The target, a sulfurtransferase from Gammaproteobacteria: MLNSVLEVNENSIRIDHEGYLLEPSDWDRDVAQAIANKEGIEMTDDVWEVVMFVRDHFDVNQCIPEHRRLLQALRKKYGKEKATRRYIYDMFPYGYGQQACKIAGMRVPLKLLLDL

The starting binder, a nanobody (VHH) of 125 residues: QVQLVETGGGLVQAGGSLRLSCAASGRTKGLNRMAWFRQAPGTEREFVALITKMDVTSYADSVKGRFVISRDNDKNMAYLQMNSLKSEDTAIYYCGAAEKGRPPRRRGDEGYGYWGQGTQVTVSS

The site was a mostly helical surface of the target, with an acidic stretch (Asp45, Glu49, Asp56, Asp59) beside nonpolar residues such as Met52, Phe53 and Val60. Numbering here runs sequentially along each chain and follows no antibody scheme. Every structure and every effect on binding described below was computed, not measured.

In the starting binder, CDR1 paired Lys29 with target Asp45 and Arg33 with target Asp56 and Asp59, while its Asn32 hydrogen-bonded to Asp56. CDR2 laid Met54 and Val56 against the surface around target Phe53, and paired Lys53 with target Glu49 and Asp55 with target Lys76. CDR3 contributed Lys100, Pro103 and Arg106. Each mutant was built on and compared with the baseline, the best design up to that point.

The first mutant, M54D/R106Q, was far less likely to bind, by the model. Binder Met54 had rested against target Phe53, Ala73, Leu74 and Lys77, and binder Arg106 had made a backbone hydrogen bond with target Asp59. The mutant could not be placed reliably. Putting a carboxylate into a largely nonpolar patch was a plausible cost, although neither substitution was tested alone.

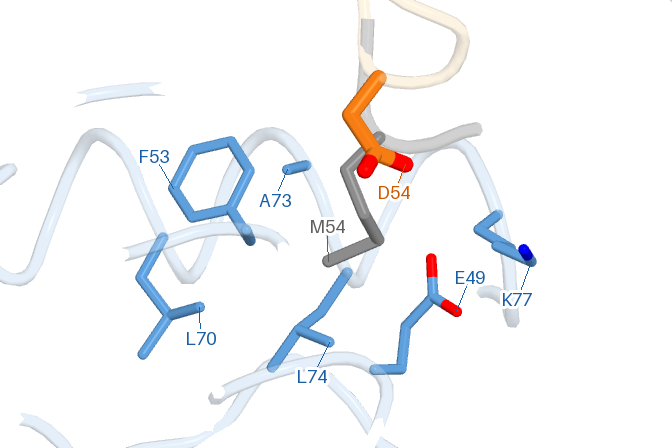
M54D near target Phe53, Ala73, Leu74 and Lys77, with the old side chain in gray, the new one in orange and target residues in blue. In every panel, a dashed line is a polar contact in that particular model; the text goes by what most predictions agree on, which may be fewer bonds.

The calculation strongly disfavored T52N/G101K. Binder Thr52 had leaned on target Asp56, while binder Gly101 had only grazed target Trp27, Arg29 and Met52. Both replacements were larger, and losing a glycine also restricts the shapes a loop can take. With no dependable structure for the mutant, crowding and loop strain remained conjectures.

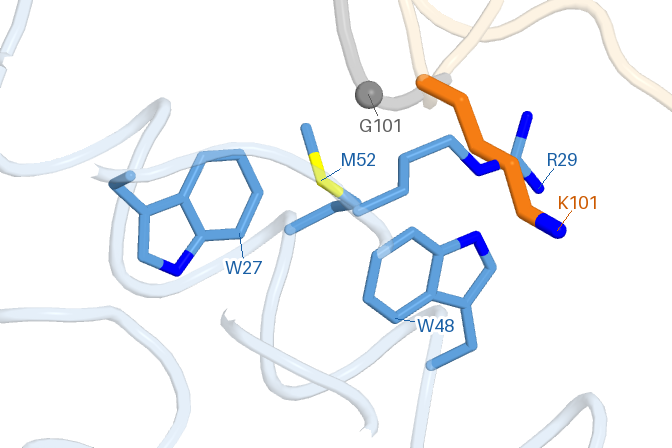
G101K, overlaid on the baseline pose, beside target Trp27, Arg29, Trp48 and Met52.

N32D/R33K, in CDR1, also made binding much less likely in the model. Binder Asn32 and Arg33 had both engaged target Asp56, with Arg33 reaching Asp59 as well. The new contacts were uncertain, but an aspartate at position 32 would put a negative charge beside an acidic partner. Lysine kept the charge at 33 while giving up arginine's broad hydrogen-bonding group, so either substitution could have contributed.

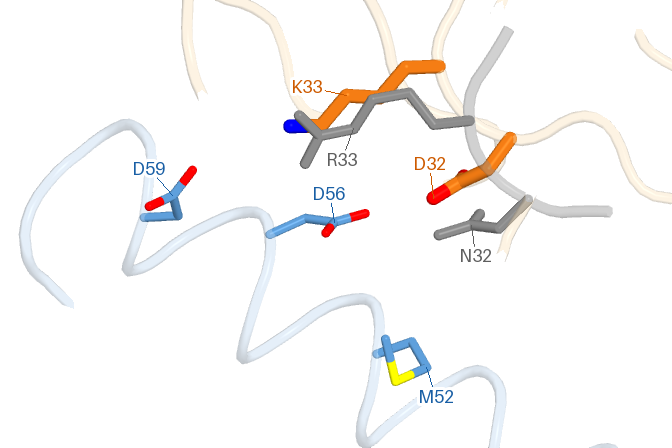
N32D/R33K with target Met52, Asp56 and Asp59.

R33T/R106Q was disfavored by the calculation, though less severely. It removed the binder arginines that had met target Asp56 and Asp59, and no trustworthy pose emerged. Losing positive charge opposite these acids probably hurt, but the share of each substitution was unknown.

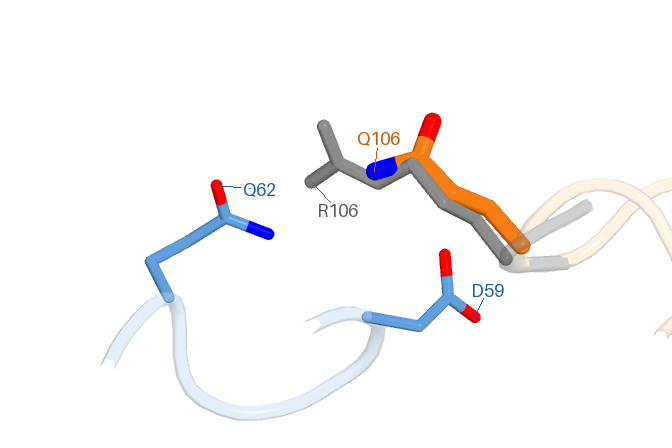
R106Q, superimposed on the baseline pose, near target Asp59 and Gln62.

By the model, N32Y/D55Y was less likely to bind. Binder Asn32 had hydrogen-bonded to target Asp56, and binder Asp55 had formed a salt bridge with target Lys76. Bulky, neutral tyrosines may have been poor substitutes for these short polar side chains, although the predicted complex was too uncertain to show it.

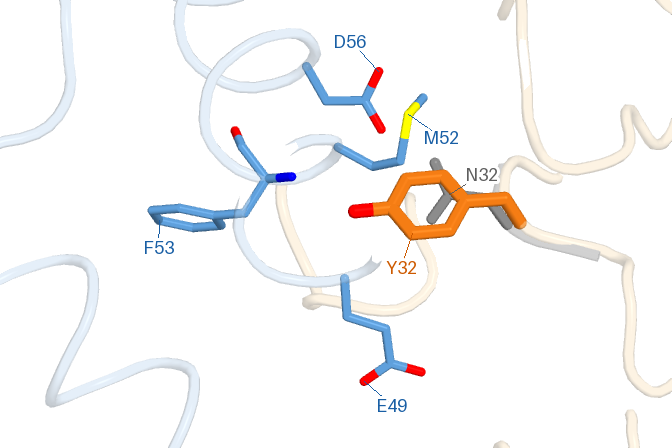
N32Y among target Glu49, Met52, Phe53 and Asp56.

L50Y/K100R was strongly favored by the calculation and became the baseline. In CDR2, Leu50 had only brushed target Val60, whereas Tyr50 packed against it and hydrogen-bonded to target Asp59. In CDR3, Lys100 had paired with target Glu49. Arg100 instead paired with target Asp45, lay against Trp48 and Met52, and made a backbone hydrogen bond with Arg29.

Both new side chains combine a flat surface with a polar group, which may have suited a site where acids adjoin nonpolar residues. Elsewhere, binder Asn32 gained packing on target Met52, and binder Asp55 and Glu99 gained salt bridges with target Lys77 and Arg29, respectively. Binder Val56 lost its packing on target His57, and binder Arg106 its bond to Asp59. The improvement belonged to the pair of substitutions, and both were carried forward.

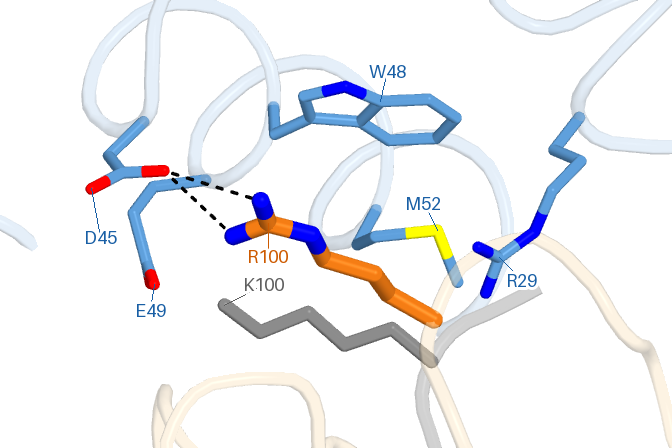
K100R with target Arg29, Asp45, Trp48, Glu49 and Met52.

P103T left the predicted likelihood of binding about the same and was not kept. In the new baseline, binder Pro103 of CDR3 rested on target Trp27, while threonine made only glancing contact with Trp27 and Arg55. This suggested that the proline's packing contributed little.

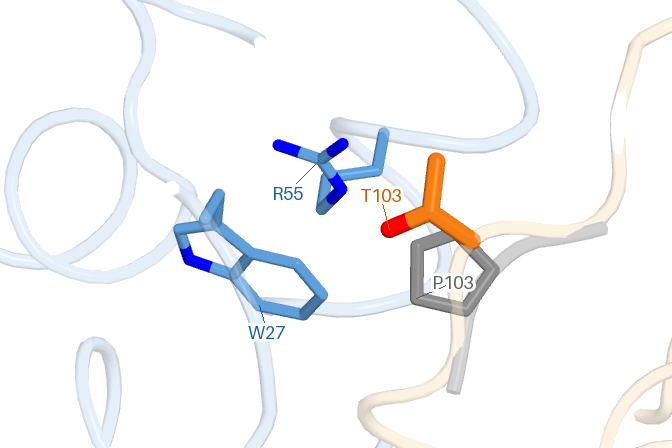
P103T beside target Trp27 and Arg55.

The model rated Y50L/R100Y much less likely to bind. Restoring binder Leu50 gave up the hydrogen bond to target Asp59. Binder Tyr100 lay against target Glu49 and Met52 but lacked arginine's links to Asp45, Arg29 and Trp48, and the salt bridge from binder Glu99 to target Arg29 also disappeared. A flat ring at 100 apparently could not sustain this network, though the simultaneous change at 50 confounded the comparison.

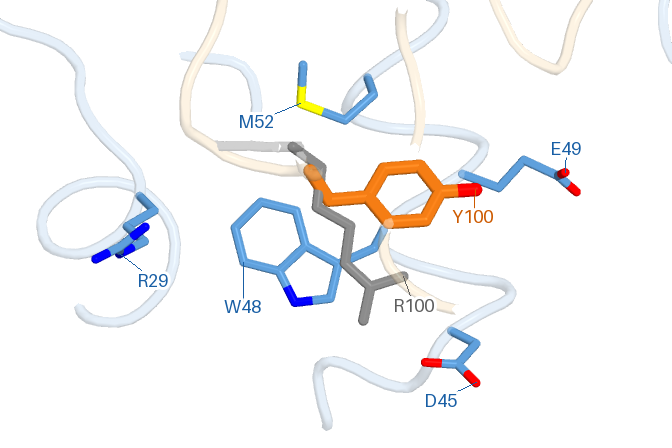
R100Y with target Arg29, Asp45, Trp48, Glu49 and Met52.

Y50D alone was heavily disfavored by the calculation. Binder Tyr50 had offered a ring to target Val60 and a hydrogen bond to target Asp59, and the mutant had no reliable placement. Aspartate would lose that reach and bring a negative charge toward target Asp56 and Asp59, so lost contact and repulsion were both reasonable explanations.

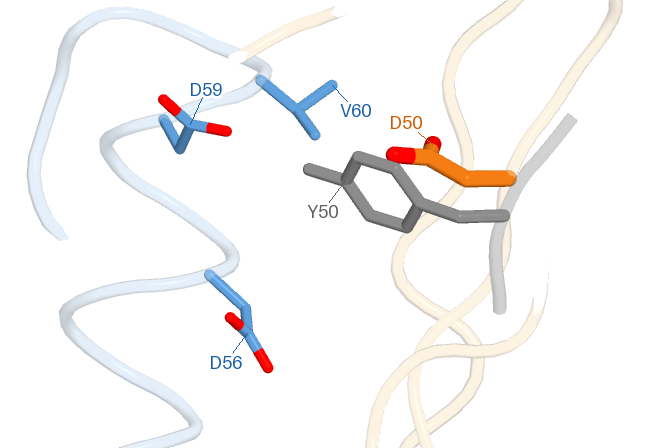
Y50D near target Asp56, Asp59 and Val60.

With Y50P, binding was again far less likely, by the model. Binder Pro50 still packed against target Val60, but the hydrogen bond to Asp59 was gone and the nanobody sat in a different pose. Proline lacks a backbone NH and fits poorly in many strands, so it may also have disturbed the base of CDR2.

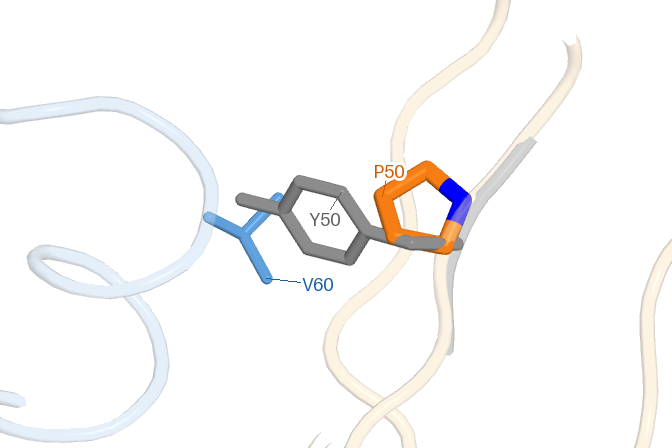
Y50P beside target Val60, with the baseline binder overlaid on the new pose.

The single substitution R100D was strongly disfavored in the calculation. Of arginine's target partners, binder Asp100 retained only Met52. Binder Lys53 also lost its salt bridge with target Glu49, and binder Asn32 its packing on Met52. Position 100 therefore mattered in its own right, probably because a long, positive side chain suited the neighborhood of target Asp45 and a short acid did not.

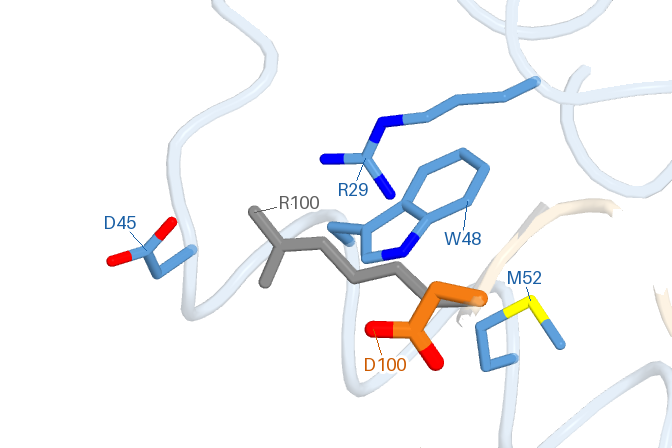
R100D with target Arg29, Asp45, Trp48 and Met52.

T52S was more likely to bind, by the model, and joined L50Y/K100R in the baseline. Binder Ser52 sat against target Asp56 just as threonine had, and the only other change was that binder Tyr50 lost its packing on target Val60. These contacts did not explain the gain. Removing a methyl group may simply have eased a tight fit.

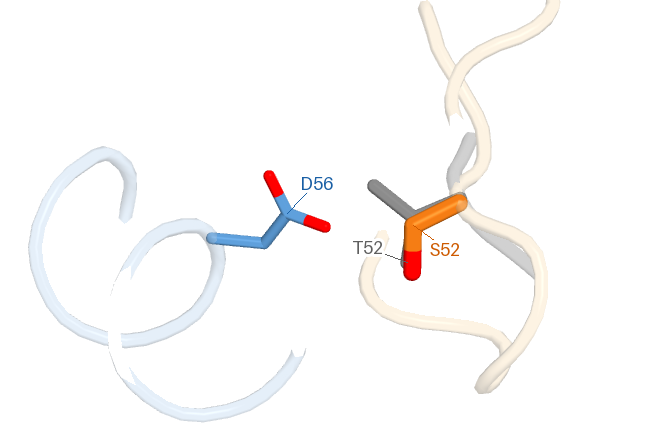
T52S next to target Asp56.

The calculation came down heavily against S52K. Binder Ser52 had fitted against target Asp56, and the lysine mutant yielded no credible pose. A positive charge might seem attractive beside an aspartate, but it needs room. A preference for small size at 52 fitted this result, the gain with serine and the earlier loss in the mutant containing asparagine.

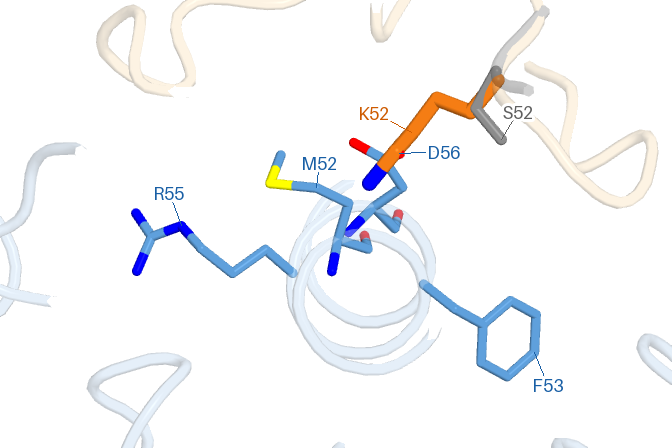
S52K, placed on the baseline pose, among target Met52, Phe53, Arg55 and Asp56.

S58A/R106Y was neither favored nor disfavored by the calculation, and the baseline stood. Binder Ser58 and Arg106 had been at the fringe of the interface. Now Ala58 packed against target Val60, and Tyr106 against Asp59 and Val60. Binder Tyr50 and Val56 regained some packing, but Tyr50 shifted its hydrogen bond from target Asp59 to Asp56, and binder Arg33 lost its salt bridges to both. The gains and losses seemed to cancel.

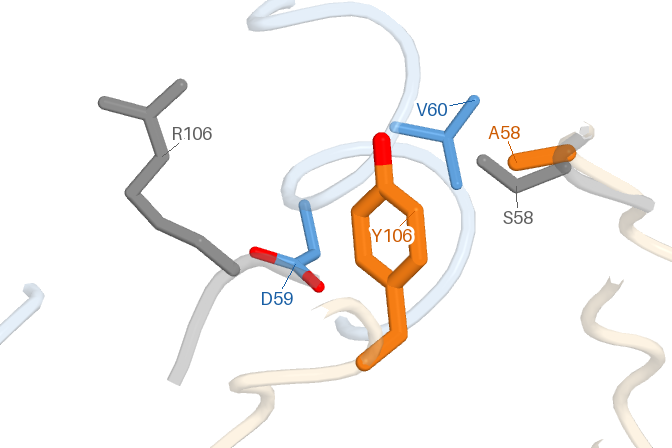
S58A/R106Y near target Asp59 and Val60, with the baseline binder superimposed on the new pose.

T57I/R106Y was likewise about as likely to bind as the baseline, by the model, and was set aside. Binder position 57 hardly reached target Val60 with either side chain. Binder Tyr106 again lay on target Asp59 and Val60, binder Tyr50 again switched to Asp56, and binder Arg33 lost Asp59. Binder Pro103 also ceased to pack on target Trp27. The recurring pattern suggested that Tyr106 rearranged contacts around Asp59 without a net benefit.

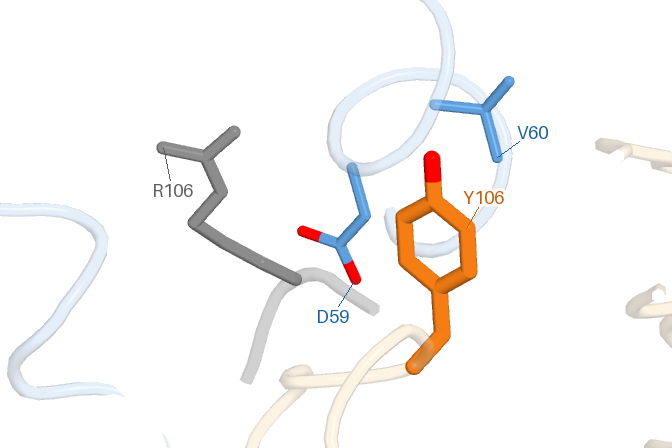
R106Y by target Asp59 and Val60, with the baseline binder laid over the new pose.

R33A/R100E made predicted binding far less likely. Binder Arg33 had paired with target Asp56 and Asp59, and binder Arg100 with target Asp45. The mutant, which could not be positioned with confidence, deleted one charge and reversed the other. This presumably spoiled the match to the acidic surface, consistent with R100D.

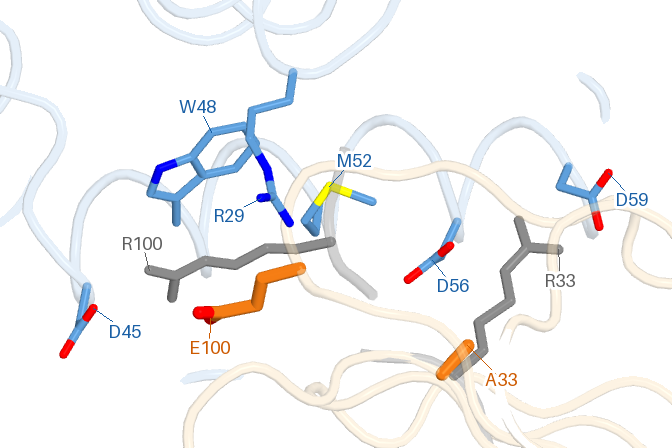
R33A/R100E, overlaid on the baseline pose, with target Arg29, Asp45, Trp48, Met52, Asp56 and Asp59.

The calculation strongly disfavored R33K/K53W. Binder Lys33 preserved the salt bridges with target Asp56 and Asp59. Binder Trp53 still packed on target Glu49 and hydrogen-bonded to Glu49 and Tyr78, but could not keep lysine's salt bridge. That lost ion pair was a plausible cause, although a cost from lysine at 33 could not be excluded.

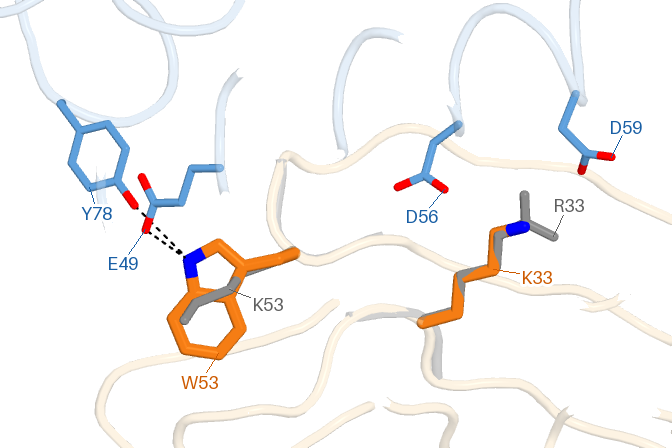
R33K/K53W with target Glu49, Asp56, Asp59 and Tyr78.

V56N was much less likely to bind, according to the model. Binder Val56 had packed against target Phe53, Asp56 and Val60. Asn56 kept the first two and exchanged Val60 for His57, while binder Asp55 gained a salt bridge with target Lys76. Similar contacts thus concealed a large loss, probably because a polar amide gave up water to sit against a partly nonpolar surface.

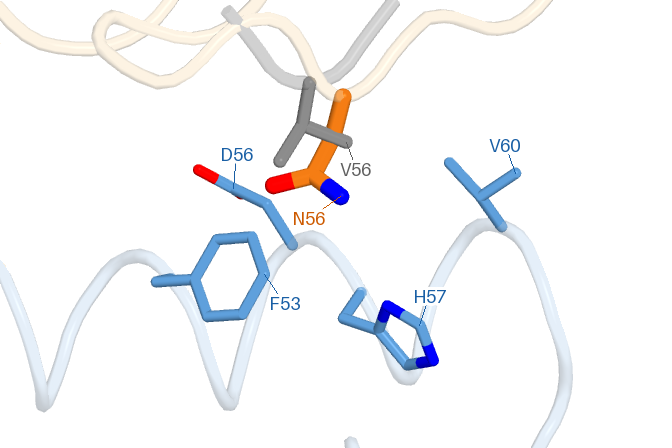
V56N among target Phe53, Asp56, His57 and Val60.

The best design overall carried L50Y/T52S/K100R. It had a confidently predicted interface and was far more likely to bind than the starting nanobody, by the model.

Its sequence: QVQLVETGGGLVQAGGSLRLSCAASGRTKGLNRMAWFRQAPGTEREFVAYISKMDVTSYADSVKGRFVISRDNDKNMAYLQMNSLKSEDTAIYYCGAAERGRPPRRRGDEGYGYWGQGTQVTVSS

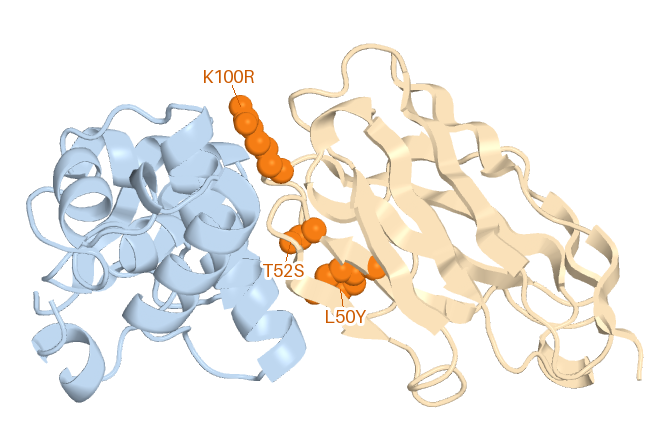
The whole final complex, with the target in pale blue, the binder in pale orange and the side chains of L50Y/T52S/K100R as orange spheres.

For this target, the predictions favored a binder that met the acidic stretch with positive charges and hydrogen-bond donors while covering the nonpolar residues beside it. The clearest evidence came from binder positions changed singly. Position 100 favored arginine, reaching target Asp45 across Trp48 and Met52, and position 50 favored tyrosine, bonded to target Asp59. Position 52 did best with a small serine against target Asp56, and position 56 with a nonpolar valine by target Phe53 and Val60.

Paired substitutions gave more tentative support for keeping binder Asn32 and Arg33 at the target's Asp56 and Asp59, binder Lys53 at its Glu49, and binder Met54 in the patch around its Phe53 and Leu74. Binder positions 57, 58, 103 and 106 accepted some changes without benefit. The predictions argued against acids at 50 or 100, proline at 50, a long side chain at 52 and a polar amide at 56, and they did not reward extra packing at the rim when it came at the expense of existing salt bridges.